Student: What is the starting design, and how does it sit on its target?

Tutor: It is a nanobody against a putative quinol monooxygenase from Yersinia vastinensis. All structures and binding effects here are computed predictions, not measurements.

Student: Here is the target sequence: MNFLTSMAATTLFSLSLMSAANAEPLLRIFELGIQDNQQQAFNVAGQENLTASISTEPGVLAMYAVTVKGHPEQWRFVEIYADDAAYELHRQTPHFQHYIHSTADMLQDKKLTVLANRTLVNKGGLYFNILD

And the starting nanobody, numbered sequentially rather than by an antibody scheme: QVKLEESGGGLVQAGGSLRLSCAASGSTSSLSYMGWFRQAPGKEREFVADISFSPEKAYYADSVKGRFTIYRDNYKNTVYLQMNSLKPEDTAVYYCNAFASKKGAEYWGQGTQVTVSS

Structure prediction before any mutation:
């Protein structure tokens, strides 16, 4: 039983309010500085979150985690969501919540870059179904 | 395959305490963490607390820090949520959740009702 089914009757009315939101893909870049003694723990937490996100959330289209070469404490996450609603659903998932709470004390800094789309292409997996 | 069974919900007066239990059965050795979400009528489901298994560490939503404690039993198949100083705004269905990171699999319980009367 998932909680989305229990909201079906009110979701249609709530969806009309949310349907004013952005329907195009959403790309996010997060820059995170991680404390030196937390690199391995953070890597594990990040891998858990990315793995769960890709495998369980149809609205998560791509996720990449890298470090700056020569600076293993400087992480870059590139994330692509089907739309704003998919991003909000992602933030409510148990794997995202675990990731955020379990890594909060590992961060030295955090920066989110909000981007405007120009060209987004890949060899597959970057599609969305407008009708459903 | 993992099955989760919640228990311990009920009706309690404000300021009171309850302890929720979530028993995991099946392929439980693959689990990386377990936790609790809650959903009040007309509201979105929200994170309450979870506990990672290796290393064992608990994490809490700000709204429950200092009042709720999540912990694991010695046999590591059951997770408890001790809820103290309960408030009417804690009224919700509480759902147990578990995650197996190597499989990328999430599991949910059926939920247990907690009602806090003023």
């Amino acid at each position: 039983m998932n909680f989305l089914t229990s909201m079906a009757a009110t979701t249609l009315f709530s969806l009309s309010l949310m349907s004013a939101a952005n329907a195009e893909p959403l790309l996010r870049i997060f820059e995170l500085g991680i404390q030196d003694n937390q690199q391995q723990a953070f890597n594990v937490a990040g891998q858990e979150n990315l793995t769960a996100s890709i495998s369980t959330e149809p609205g998560v289209l791509a996720m990449y985690a890298v470090t700056v070469k020569g600076h293993p404490e400087q992480w870059r996450f590139v994330e692509i969501y089907a739309d704003d609603a998919a991003y909000e659903l992602h933030r409510q998932t148990p794997h995202f919540q675990h990731y955020i709470h379990s890594t909060a004390d590992m961060l030295q800094d955090k920066k989110l870059t909000v981007l405007a789309n120009r060209t987004l292409v890949n060899k597959g997996g970057l599609y969305f179904n407008i009708l459903d | 395959q993992v099955k989760l069974e919640e228990s311990g919900g009920g009706l309690v007066q404000a300021g009171g305490s309850l302890r929720l239990s979530c028993a995991a059965s099946g392929s439980t050795s693959s689990l990386s963490y377990m936790g609790w979400f809650r959903q009040a009528p007309g509201k979105e489901r929200e994170f309450v607390a979870d506990i990672s298994f290796s290393p064992e560490k608990a994490y809490y939503a700000d709204s429950v820090k200092g009042r709720f404690t999540i912990y694991r039993d010695n046999y590591k198949n059951t997770v408890y949520l001790q809820m103290n100083s309960l408030k009417p705004e804690d009224t919700a269905v509480y759902y147990c959740n578990a995650f197996a990171s190597k499989k990328g699999a999430e599991y949910w319980g059926q939920g247990t009702q907690v009602t806090v009367s003023s």

Which residues meet?

Tutor: The site is mostly helical. Binder Y33, D50 and Y59 gather around target H98, with D50 hydrogen bonding to it and Y59 extending to target H101 and S102. Binder F37, N97, E106 and W108 surround target P94, and E106 also hydrogen bonds to target H95. In the framework, F47 lies against target Q97 and H101, while E44 hydrogen bonds to target Q92. From CDR3, F99, S101 and G104 reach target A52, E48 and S55, respectively. Each mutant is compared with the reference, the best design so far.

Student: What does Y33M do in the binder's CDR1?

Tutor: The modelled interface deteriorates. Tyrosine rests against target H98, whereas the methionine mutant cannot be placed reliably, so its contacts are unknown. A flexible chain may be a poor substitute for a broad ring beside that histidine.

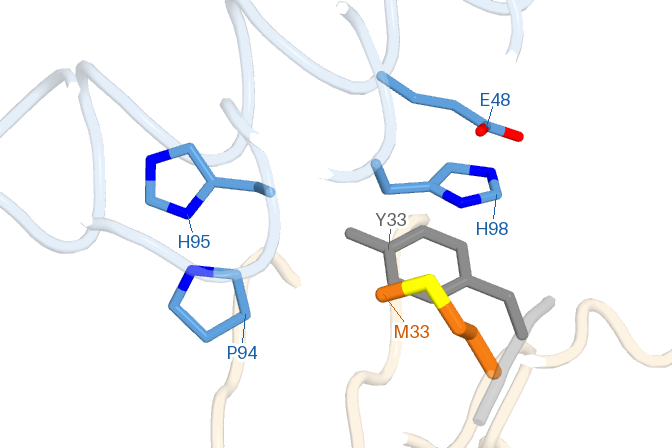
Binder change Y33M near target E48, P94, H95 and H98, with the old side chain gray, the new one orange and target residues blue. Each close-up shows one of several predicted models, with close polar atoms joined by dashes; the text follows the consensus of the predictions, so the two can differ.

Student: How about D50T+S52T in CDR2?

Tutor: This pair makes the modelled interface deteriorate. In the reference, binder D50 hydrogen bonds to target H98, and binder S52 only grazes it. The mutant's position is uncertain. Losing the carboxylate could matter, but the two changes cannot be separated.

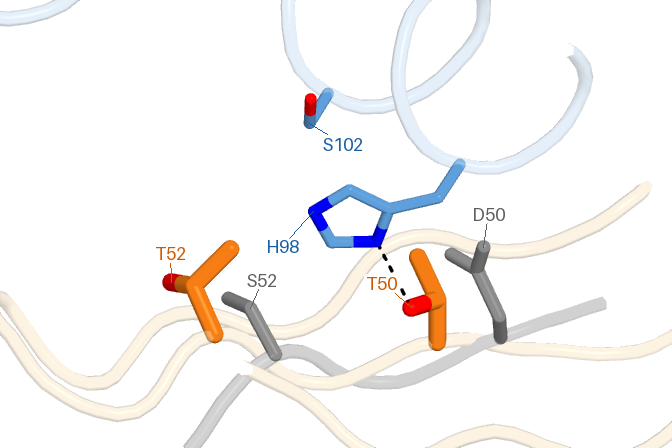
Binder changes D50T+S52T with target H98 and S102.

Student: And D50R+Y59F, in the same region?

Tutor: The modelled interface deteriorates, with no dependable placement to inspect. Arginine puts a long, positive side chain where binder D50 meets target H98. Phenylalanine keeps the ring that lies along target H98, H101 and S102, but drops its hydroxyl. Either could be responsible.

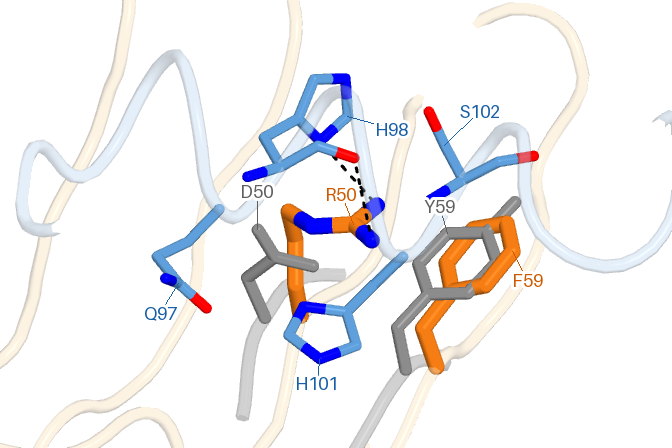
Binder changes D50R+Y59F with target Q97, H98, H101 and S102.

Student: What happens with F99Y in CDR3?

Tutor: The modelled interface holds about level, and the starting design remains the reference. Binder F99 leans on target A52. The added hydroxyl brings no evident gain, though the mutant's placement is too uncertain to say what it meets.

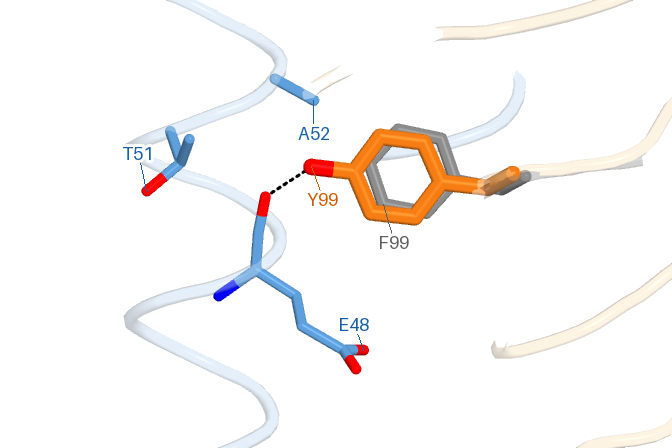
Binder change F99Y with target E48, T51 and A52.

Student: What about S52R+G104W, in CDR2 and CDR3?

Tutor: The modelled interface improves, and this mutant becomes the reference. Where serine only brushed target H98, binder R52 lies against it, hydrogen bonds to it and forms a salt bridge with target E48. Binder G104 offered a backbone hydrogen bond to target S55; tryptophan instead spreads across target E48, T51, A52 and S55.

Charge pairing and a large ring covering a helix are both plausible gains, but neither is tested alone. They come despite binder S101 losing its packing against target E48, and binder E44 sitting near the similarly charged target E88.

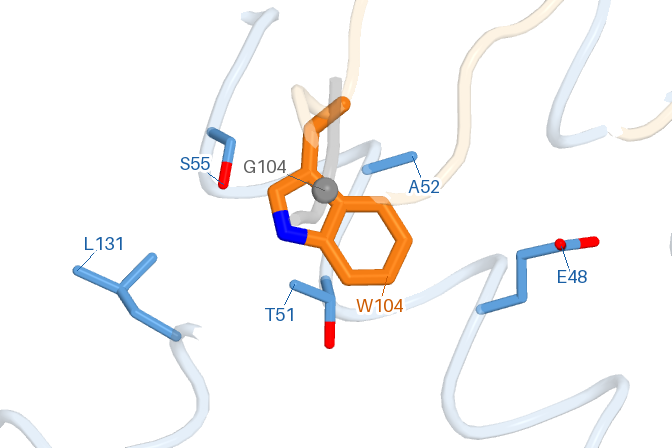
Binder change G104W with target E48, T51, A52, S55 and L131.

Student: How does S32N+Y59H fare?

Tutor: The modelled interface deteriorates sharply. Binder S32, in CDR1, only skims target E48, while Y59 lies along target H98, H101 and S102. That makes the smaller, more polar ring at 59 a suspect, but with two changes and no trustworthy placement, this is only an inference.

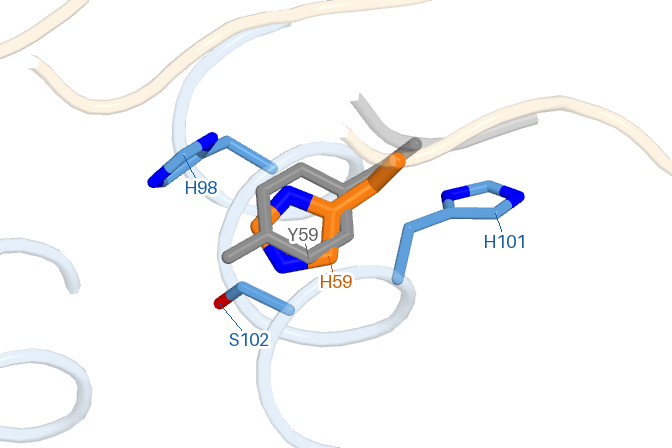
Binder change Y59H with target H98, H101 and S102.

Student: What comes of Y33F+D50G?

Tutor: There is a large deterioration in the modelled interface. Both original side chains touch target H98. Phenylalanine keeps the ring at 33, but glycine removes the hydrogen-bonding side chain at 50 and may loosen the backbone. The mutant cannot be positioned with confidence, and each change's share is unknown.

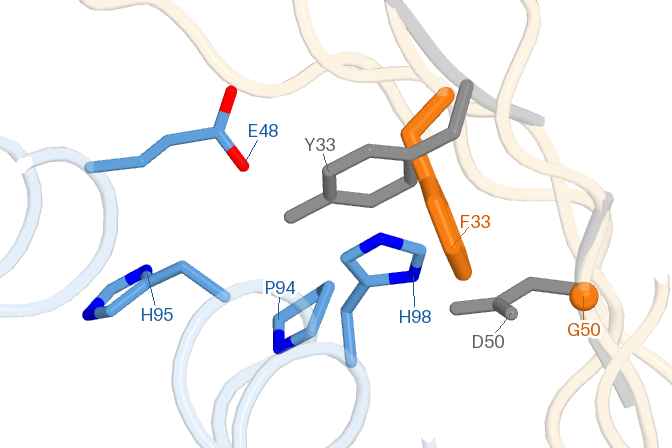
Binder changes Y33F+D50G, laid onto the earlier design's pose, with target E48, P94, H95 and H98.

Student: And E106S in CDR3?

Tutor: With this change the modelled interface improves, so S106 is carried into the new reference. Glutamate lay against target P94 and H95, hydrogen bonding to both the side chain and backbone of H95. Serine just grazes P94. The contacts do not explain the gain. Burying a charged group may have cost more than its hydrogen bonds repaid.

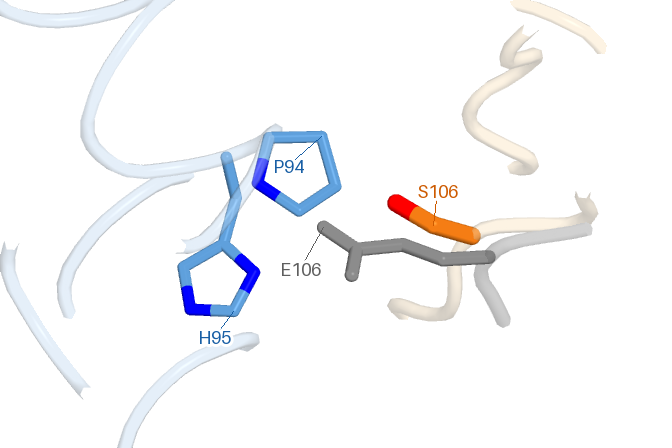
Binder change E106S with target P94 and H95.

Student: What is the effect of D50E?

Tutor: The modelled interface deteriorates greatly. Glutamate keeps the charge of binder D50 and adds just one methylene, yet the mutant has no reliable placement. The hydrogen bond to target H98, or the fit around it, probably depends on aspartate's exact reach. That would also fit the paired mutants at this position.

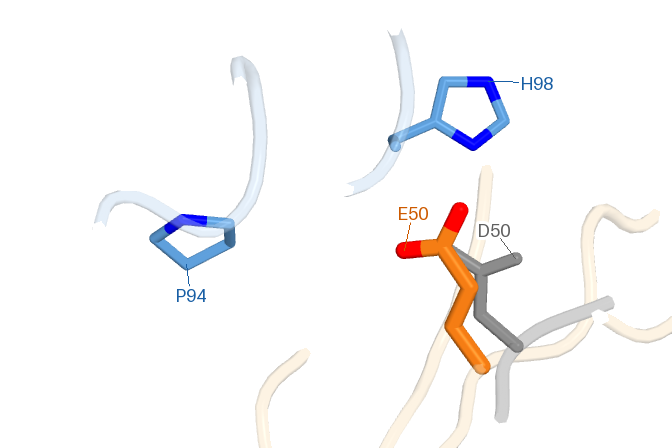
Binder change D50E with target P94 and H98.

Student: How does Y33H compare with the reference?

Tutor: Here the modelled interface deteriorates markedly, and the mutant's contacts cannot be read with confidence. Histidine is aromatic, but smaller and more polar than the tyrosine beside target H98. Together with the methionine result, this suggests the position depends on tyrosine's particular size and shape.

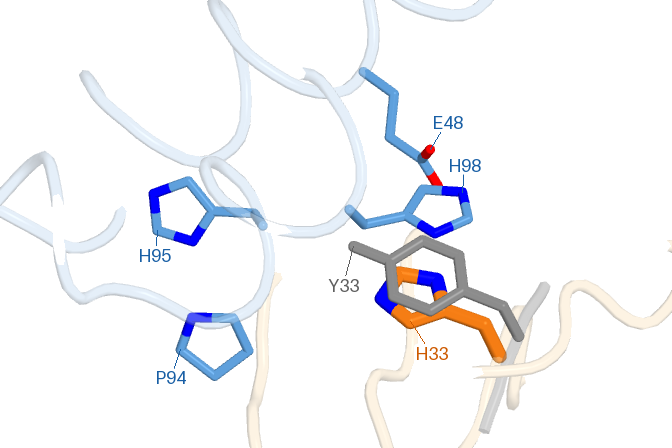
Binder change Y33H with target E48, P94, H95 and H98.

Student: What about F99M?

Tutor: The modelled interface is essentially unchanged, so the reference keeps F99. Methionine gives up the contact with target A52 and lightly touches target P94 and H95. Since tyrosine is also neutral, this position seems to have some latitude.

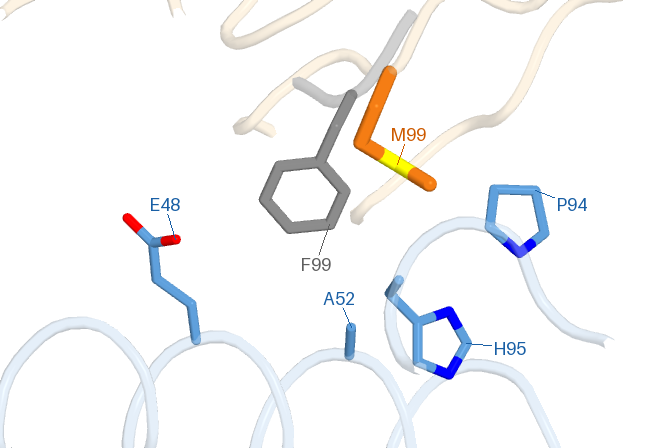
Binder change F99M with target E48, A52, P94 and H95.

Student: What does Y59N+S106A do?

Tutor: It makes the modelled interface deteriorate. Binder N59 still meets target H101 and S102 but no longer reaches H98, while alanine at 106 skims target P94 much as serine does. Elsewhere, binder K57 gains a hydrogen bond to the backbone of target S102, and binder S101 touches and hydrogen bonds to target E48, without rescuing the mutant. Lost cover over H98 is the likelier cause, though neither change is isolated.

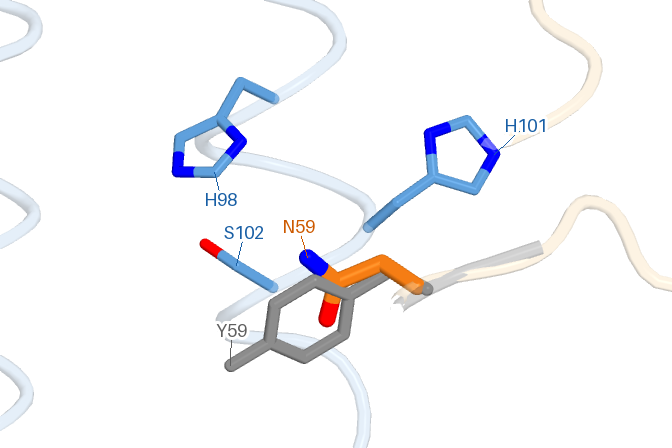
Binder change Y59N with target H98, H101 and S102.

Student: And Y59W+F99W?

Tutor: The modelled interface deteriorates steeply. Both changes enlarge a binder ring, one beside target H98, H101 and S102, the other beside target A52. Crowding at either site is possible, but the placement is too doubtful to show it.

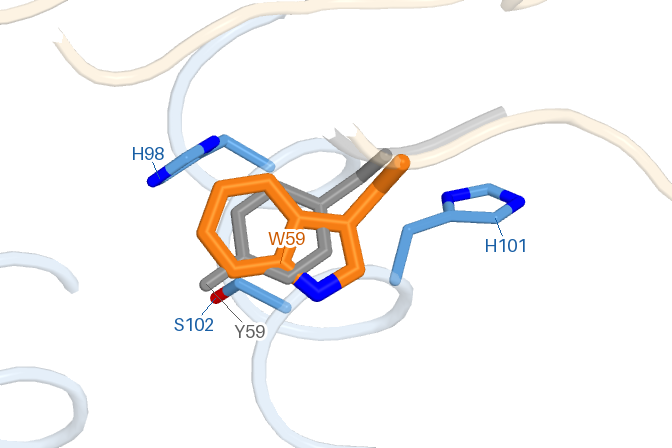
Binder change Y59W with target H98, H101 and S102.

Student: What happens with N97M in CDR3?

Tutor: The modelled interface improves greatly, making this mutant the reference. Both asparagine and methionine rest against target P94, and binder S106 now sits more fully against that proline too. The partner is the same, so chemistry probably explains the gain. Proline's nonpolar ring offers nothing to an amide's hydrogen-bonding groups, whereas methionine can mould itself around it.

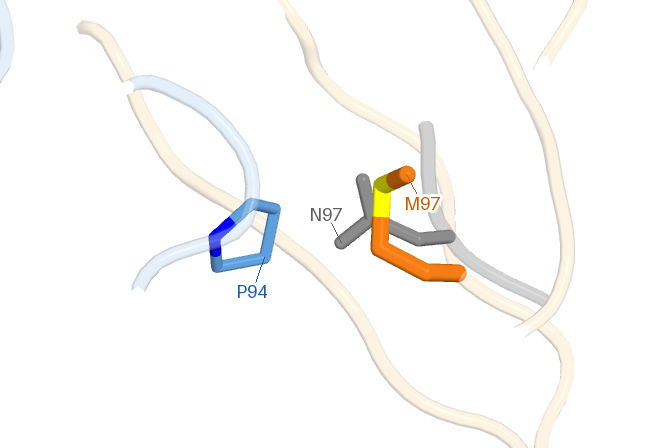
Binder change N97M with target P94.

Student: How about D50L+Y59R?

Tutor: A severe deterioration of the modelled interface follows, with no credible placement. Leucine cannot make binder D50's hydrogen bond to target H98, and arginine swaps the ring along target H98, H101 and S102 for a flexible, charged chain. Either or both could do the damage.

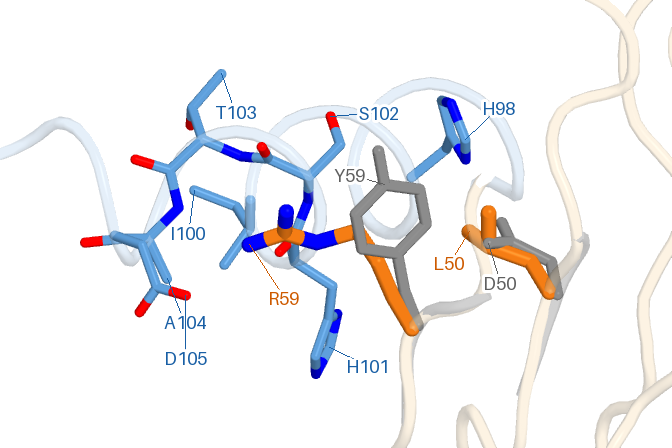
Binder changes D50L+Y59R, laid onto the earlier design's pose, with target H98, I100, H101, S102, T103, A104 and D105.

Student: Which design comes out best overall?

Tutor: The one carrying S52R+N97M+G104W+E106S. Its modelled interface improves greatly over the start and is predicted with confidence.

Its sequence is: QVKLEESGGGLVQAGGSLRLSCAASGSTSSLSYMGWFRQAPGKEREFVADIRFSPEKAYYADSVKGRFTIYRDNYKNTVYLQMNSLKPEDTAVYYCMAFASKKWASYWGQGTQVTVSS

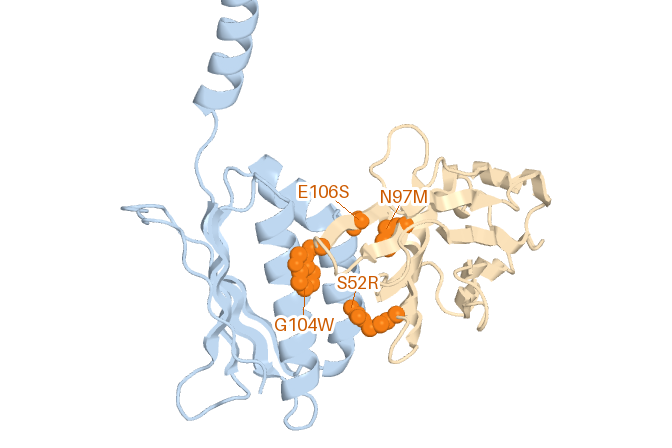
The whole final complex, with the target pale blue, the binder pale orange and side chains that differ from the start as orange spheres.

Student: So what does this target want from a binder?

Tutor: Around target H98, the predictions favor keeping binder Y33, D50 and Y59: a short hydrogen-bonding carboxylate accompanied by tyrosine rings. The evidence is direct for 33 and 50, while 59 is only ever changed alongside another position.

Around target P94, they favor nonpolar M97 and small S106. Binder F37 and W108 also meet that proline, and F47 meets target Q97 and H101, though these framework residues are untested.

Toward the target helix bearing E48 through S55, they favor binder R52 and W104 as a pair, supplying a positive charge for E48 and a broad ring for the helix surface. Binder F99 ends up against target E48, A52 and H95, although tyrosine and methionine do about as well in earlier designs.

The predictions argue against lengthening or removing the aspartate at 50, putting methionine or histidine at 33, and leaving an amide at 97 or glutamate at 106. Extra hydrogen bonds alone are no assurance of a better modelled interface on this target.